Tuning a helical minibinder against a DUF448 protein

A lone tryptophan, in a patch rich in arginines, is the most distinctive residue of this site on a DUF448 domain-containing protein from Actinomycetota. The binder has 64 residues and two helices. All structures and changes in binding here come from computation, with nothing measured.

Target: MTTSDTRTAVPERTCIGCRRHRPQSEMIRCALSAHVATVSRTAAGRGAWLCSYECFRTAERKKAFERAWKASISAAIVRDLDEKVRFAFEGVIINMEQFSSTKG

Starting binder: PSPFARFMIREHRRRIRILKAYIRMLRRRAKTASGLDRMDIYDQIEDAQDGIALLRMLIRQLQQ

Predicted structure:
Amino acid sequence: MTTSDTRTAVPERTCIGCRRHRPQSEMIRCALSAHVATVSRTAAGRGAWLCSYECFRTAERKKAFERAWKASISAAIVRDLDEKVRFAFEGVIINMEQFSSTKG
Amino acid sequence: PSPFARFMIREHRRRIRILKAYIRMLRRRAKTASGLDRMDIYDQIEDAQDGIALLRMLIRQLQQ
């Protein structure tokens, strides 16, 4: 992590659905931990990055989560993640951690 | 900072400690890995380091 900085460059990630490289600020991170898939920028484990809900659907169809996480993923896990991903893109897009010190 | 902000700062620091321990474990595994396995471990390390950077930024904001 010695060459990464926060001046004007934002780390880029590859979307597992469309495979485009995008700034991670425009994406959500899904991680698999303790039998649960979650949307989290800070959870340990392998991250799978998505730029849209359509890309989630594409990733599911292509088994991209299994490739990214190097694990077989049950239908129940995928269904639970589907709801979380949809909510993330419908409600708060970008920076899905509880990163809100914005004042009202 | 407010009591809430102090609580959140403590929780973010706890998560940073967890991620640092995770990175140490990954670096140890990378020492005996090669090829694609080692590249995968370095990708995981970079990902965790980005998580730490985010947590540090959140702490900084709470301290202002």

At the start, the binder's first helix sets Arg15, Leu19 and Tyr22 along the target's loop from Thr42 to Gly45. On its second helix, Asp40, Asp47 and Asp50 pair with target arginines, while Gln44, Leu54 and Leu55 lie against the target's Arg46, Arg41 and Thr42, respectively. This design is the first running best.

Trial 1. Computed against the running best, L55F with L58F is strongly negative for binding. The binder's Leu55 rests on the target's Thr42, while Leu58 has no steady partner. With both replaced, the binder cannot be placed reliably. Two rigid rings may be too bulky here, though either edit could be responsible.

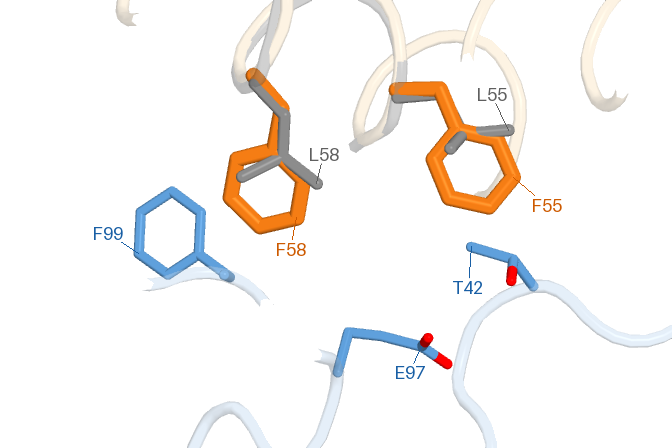
L55F and L58F on the earlier pose near the target's Thr42, Glu97 and Phe99, with old side chains gray, new ones orange and target residues blue. These views use one predicted model apiece and draw its polar contacts as dashes; the description keeps to bonds found in a majority of the models.

Trial 2. When R15L is introduced into the running best, predicted binding declines sharply. The binder's Arg15 makes hydrogen bonds to the target's Thr42, including its backbone. A leucine side chain cannot do that, and no dependable docking emerges, which suggests that this position needs a polar group.

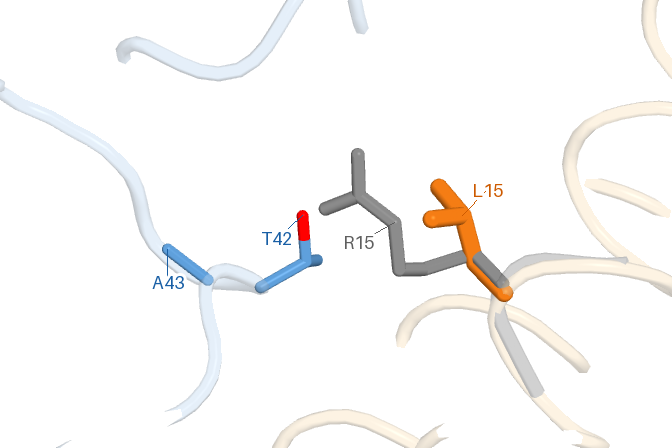
R15L on the earlier pose, beside the target's Thr42 and Ala43.

Trial 3. The binder bearing R15K and Q44E is predicted to engage the target about as tightly as the running best does. Its Lys15 only grazes the target's Thr42, while its Glu44 adds a salt bridge to the target's Arg46. The pose shifts, and the binder loses both Asp40's bridge to that arginine and Tyr22's hydrogen bond to the target's Gly45 backbone. Gains and losses may cancel, and neither edit is kept.

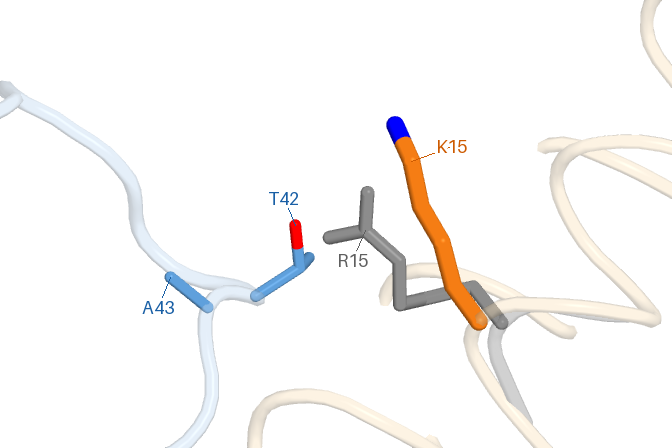
R15K beside the target's Thr42 and Ala43.

Trial 4. Mutant L54Y shows enhanced binding in the prediction. The binder's Leu54 touches only the target's Arg41, whereas tyrosine covers Thr42 as well. A broad ring with a polar tip plausibly suits a surface that mixes an arginine's hydrocarbon stem with polar groups. This becomes the running best.

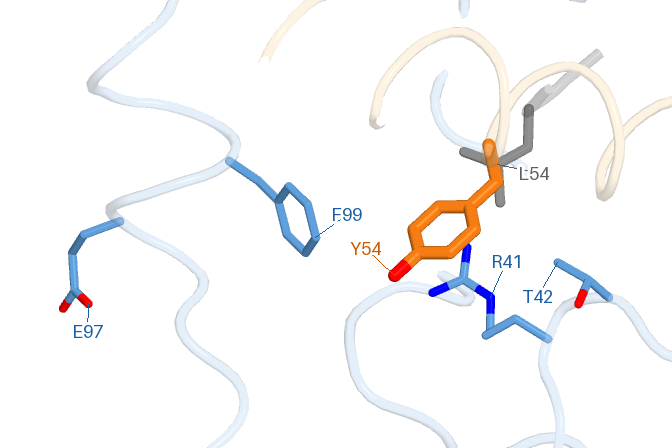
L54Y with the target's Arg41, Thr42, Glu97 and Phe99.

Trial 5. D47Q with Q61E computes as heavily negative for binding relative to the running best. The binder's Asp47 bridges the target's Arg13 and Arg29 and hydrogen-bonds to the backbone of its Gly47, while binder Gln61 makes no lasting contact. The variant's placement is uncertain. Losing the charge between two arginines is the likelier cause, though this pair cannot prove it.

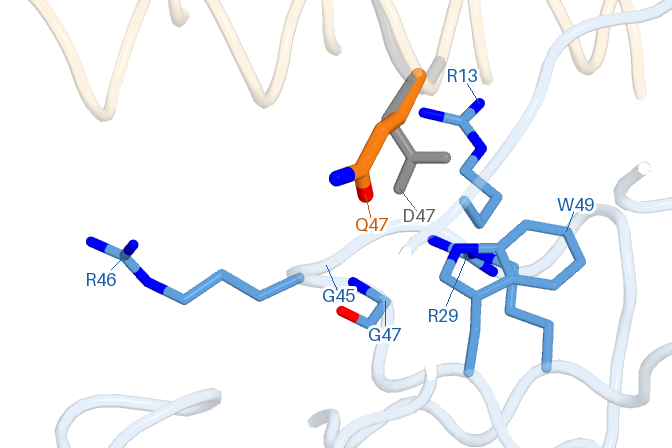
D47Q on the earlier pose, among the target's Arg13, Arg29, Gly47 and Trp49.

Trial 6. When Q44Y and M57L go into the running best, modelled binding drops steeply. The binder's Gln44 lies against the target's Arg46, and its Met57 has no regular contact. No credible complex results. Tyrosine can stack on arginine, but it may not fit this spot, and the second edit cannot be excluded.

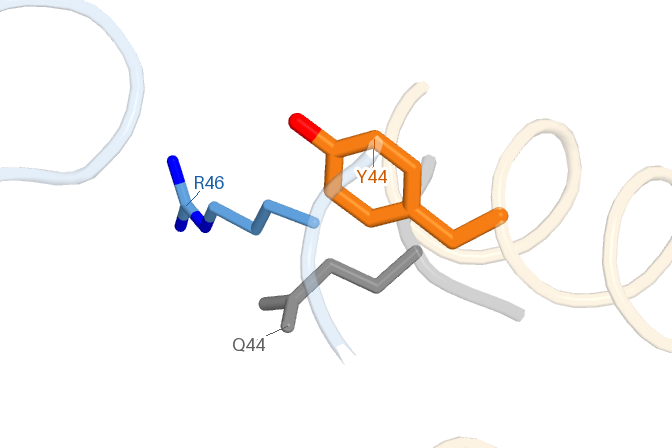
Q44Y beside the target's Arg46.

Trial 7. The binder bearing Y22H and Y54F is expected to engage the target less tightly than the running best does. Its His22 still touches the target's Ala44 but loses tyrosine's packing and backbone hydrogen bond at Gly45. Its Phe54 keeps the target's Arg41 but lets go of Thr42, and the pose moves. Both edits remove a hydroxyl and shorten the reach, so both may contribute.

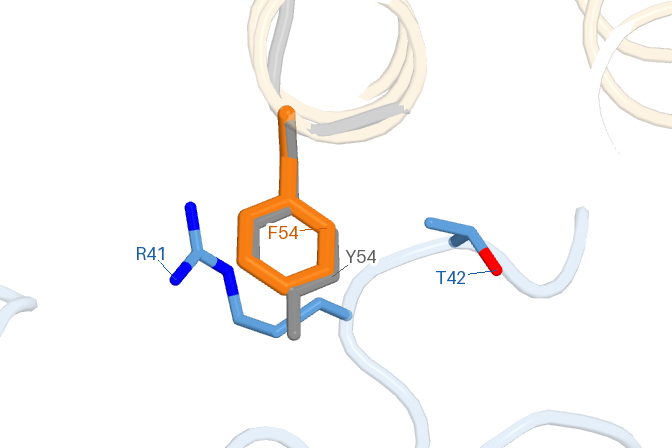
Y54F near the target's Arg41 and Thr42, with the old binder laid onto the new pose.

Trial 8. Mutant L19S has greatly diminished predicted binding. The binder's Leu19 sits against the target's Ala44, and with serine there the model finds no convincing arrangement. Serine is probably too small and polar to cover the alanine's methyl group, so a modest-looking hydrophobic contact appears to matter a lot.

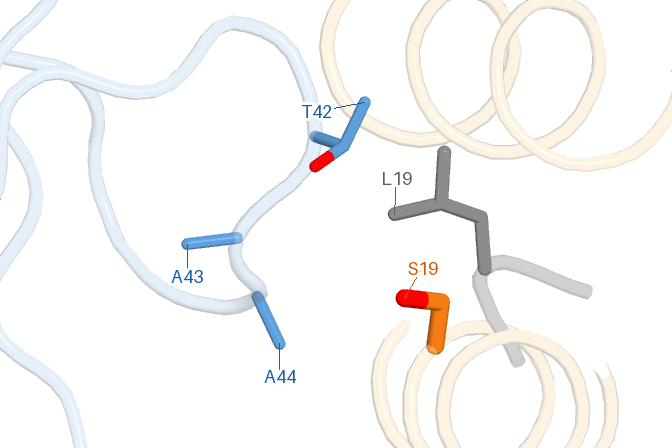
L19S beside the target's Thr42, Ala43 and Ala44.

Trial 9. Computed against the running best, F4Y with D47E is positive for binding. Binder position 4 has no steady target contact before or after. As the pose shifts, the binder's Glu47 gives up aspartate's links to the target's Arg13 and Gly47, keeps the Arg29 salt bridge, lies against Arg29 and Trp49, and hydrogen-bonds to Trp49. The extra methylene seems to bring the tryptophan within reach, although D47E is not tested alone. Both edits carry forward.

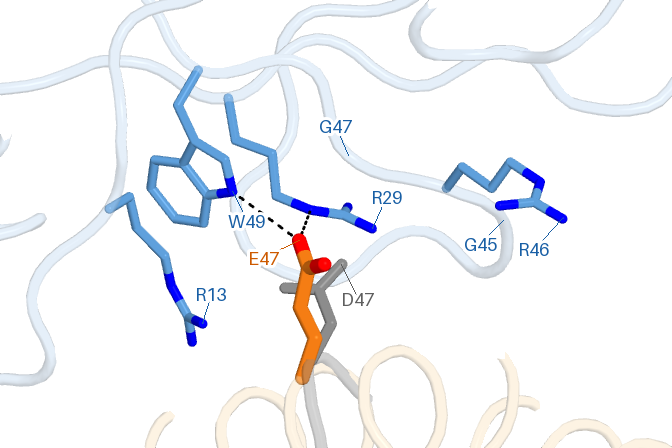
D47E among the target's Arg13, Arg29, Gly47 and Trp49.

Trial 10. With D50Y and L55S introduced into the running best, predicted binding falls a long way. The binder's Asp50 touches the target's Pro11, bridges Arg13 and hydrogen-bonds to Gln24, while binder Leu55 covers the target's Thr42. The edits remove a charge and a hydrophobic contact together, and either could explain why the variant has no trustworthy pose.

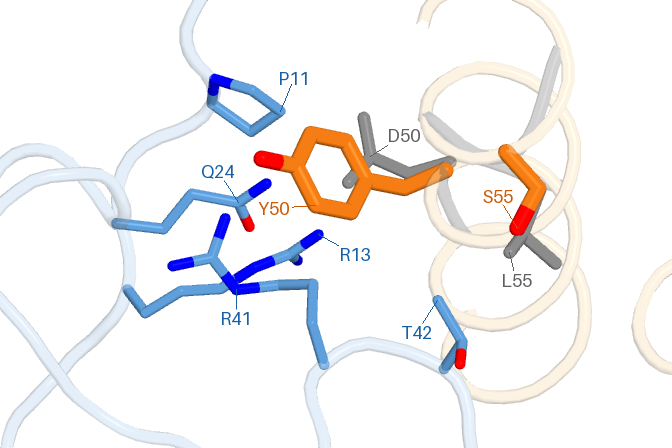
D50Y and L55S on the earlier pose, near the target's Pro11, Arg13, Gln24, Arg41 and Thr42.

Trial 11. The binder bearing Y22H and D40E is modelled as engaging the target less tightly than the running best does. Its Glu40 retains aspartate's salt bridge to the target's Arg46 and adds one to Lys70. Its His22 again holds the target's Ala44 but loses Gly45. Histidine is common to this decline and that of trial 7, making it the likelier cause.

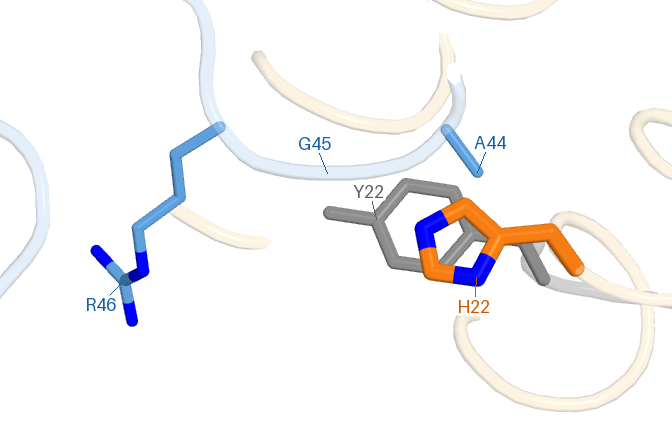
Y22H beside the target's Ala44, Gly45 and Arg46.

Trial 12. Mutant Y22R shows severely diminished binding in the model. The binder's Arg22 still lies along the target's Ala44 and Gly45, but the backbone hydrogen bond disappears. Elsewhere, binder Leu19 loses a contact with the target's Thr42, and binder Glu47 gains a hydrogen bond to the target's Gly47 backbone. These changes hardly explain so large a drop; added positive charge near an arginine-rich surface may contribute.

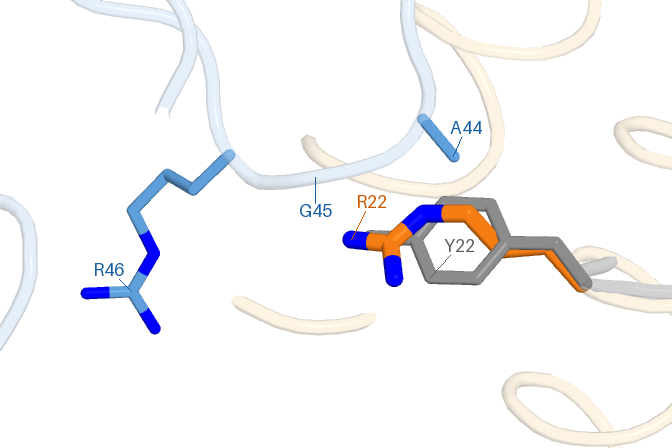
Y22R near the target's Ala44, Gly45 and Arg46, with the old binder laid onto the new pose.

Trial 13. D40W with E47N computes as very negative for binding versus the running best. The binder gives up the acid at 40 that pairs with the target's Arg46, and the acid at 47 that engages the target's Arg29 and Trp49. Its position becomes unreliable. As in trial 5, a neutral amide at 47 accompanies a large loss, again alongside another edit.

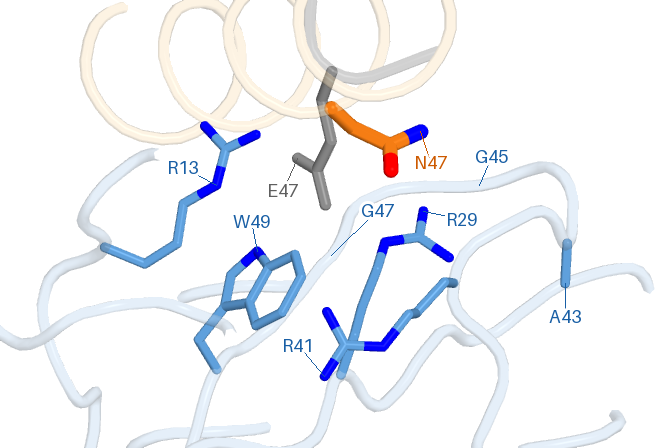
E47N among the target's Arg13, Arg29, Arg41 and Trp49.

Trial 14. When Y22R and Q44Y enter the running best, expected binding declines drastically. They replace the binder's contacts with the target's Ala44, Gly45 and Arg46, and no clear binding mode remains. Y22R alone already carries a large penalty, so this says little more about tyrosine at 44.

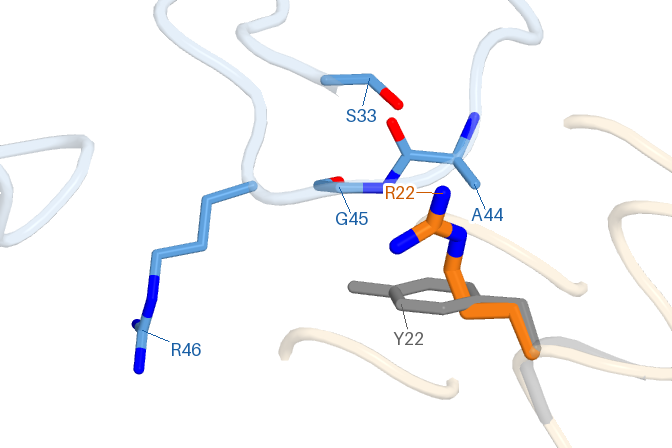
Y22R on the earlier pose, near the target's Ala44, Gly45 and Arg46.

Trial 15. The binder bearing Q44D and G51H is predicted to engage the target far less tightly than the running best does. Its Gln44 normally leans on the target's Arg46, and its Gly51 just brushes the target's Thr42. The variant cannot be docked with any certainty. Aspartate may be too short, or histidine may crowd a gap that glycine leaves open.

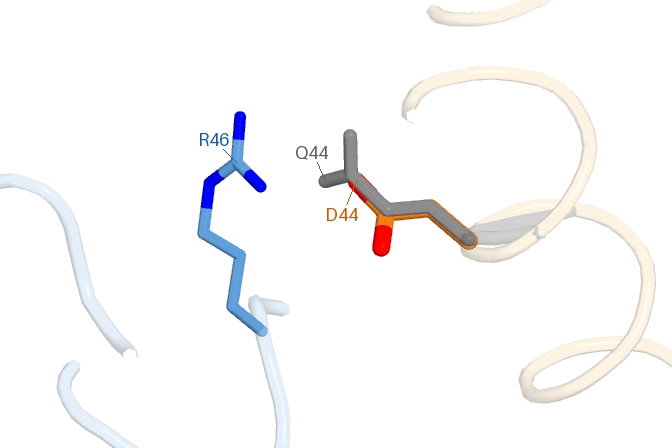
Q44D on the earlier pose, beside the target's Arg46.

Trial 16. Mutant R15Q with M25R has enhanced computed binding. By now the binder's Arg15 makes only glancing contact with the target's Thr42, and glutamine restores a hydrogen bond to that backbone. Binder position 25 stays without a steady contact. The neutral amide is the more plausible source of the gain, though the edits are not separated. Both join the running best.

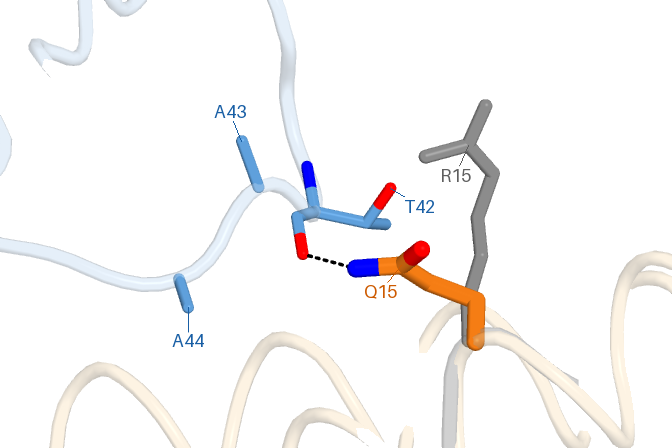
R15Q beside the target's Thr42, Ala43 and Ala44.

Trial 17. Computed against the running best, Q44E with E47D is strongly negative for binding. The binder's Glu44 adds a salt bridge to the target's Arg46, and its Asp47 bridges the target's Arg13 and Arg29 but loses Trp49. Binder Asp50 also loses a bridge to the target's Arg41. Together with trial 9, this suggests that reaching the tryptophan is worth more than another ion pair, though Q44E may share the blame.

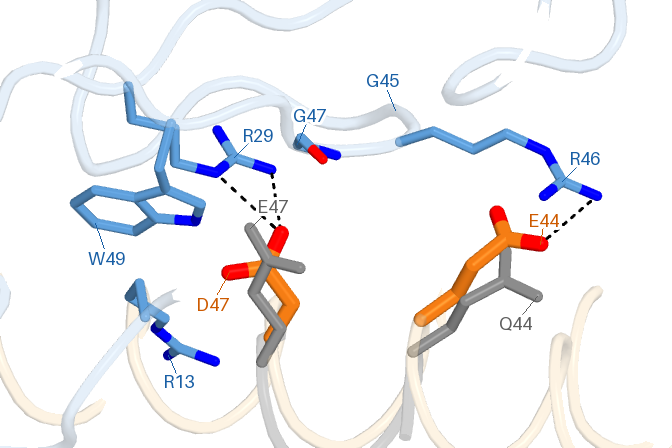
E47D and Q44E with the target's Arg13, Arg29, Arg46 and Trp49.

The overall best is the design from trial 16, carrying F4Y, R15Q, M25R, D47E and L54Y. It has a confidently modelled interface and is predicted to bind far better than the start.

Final binder: PSPYARFMIREHRRQIRILKAYIRRLRRRAKTASGLDRMDIYDQIEEAQDGIAYLRMLIRQLQQ

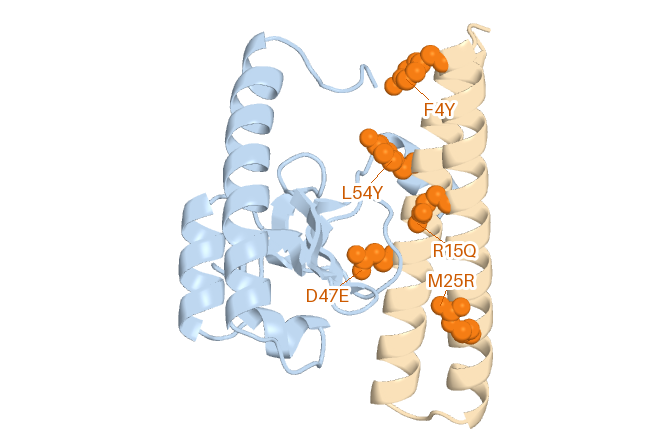
The whole final complex, with the target pale blue, the binder pale orange and side chains that differ from the start as orange spheres.

On the binder's first helix, the predictions favor close cover of the target's Thr42 to Gly45 loop: a polar side chain at 15, with glutamine bonding to the backbone, leucine at 19 against Ala44, and tyrosine at 22 over Ala44 and Gly45. Single edits argue against leucine at 15, serine at 19 and arginine at 22, and histidine at 22 looks unfavorable too.

On the second helix, they favor well-placed acids. In the final model, binder Asp40 pairs with the target's Arg46 and Lys70, Glu47 reaches the target's Arg29 and Trp49, and Asp50 meets the target's Arg13, Arg41 and Gln24. Binder Gln44 lies against the target's Arg46, Tyr54 spans the target's Arg41 and Thr42, and Leu55 also covers that threonine. On the less certain evidence of paired edits, avoid neutralizing those acids, shortening Glu47, shrinking Leu55 or adding rings at 44, 51 and 55. Extra salt bridges bring no predicted gain in the variants that give up contact with the loop or the tryptophan.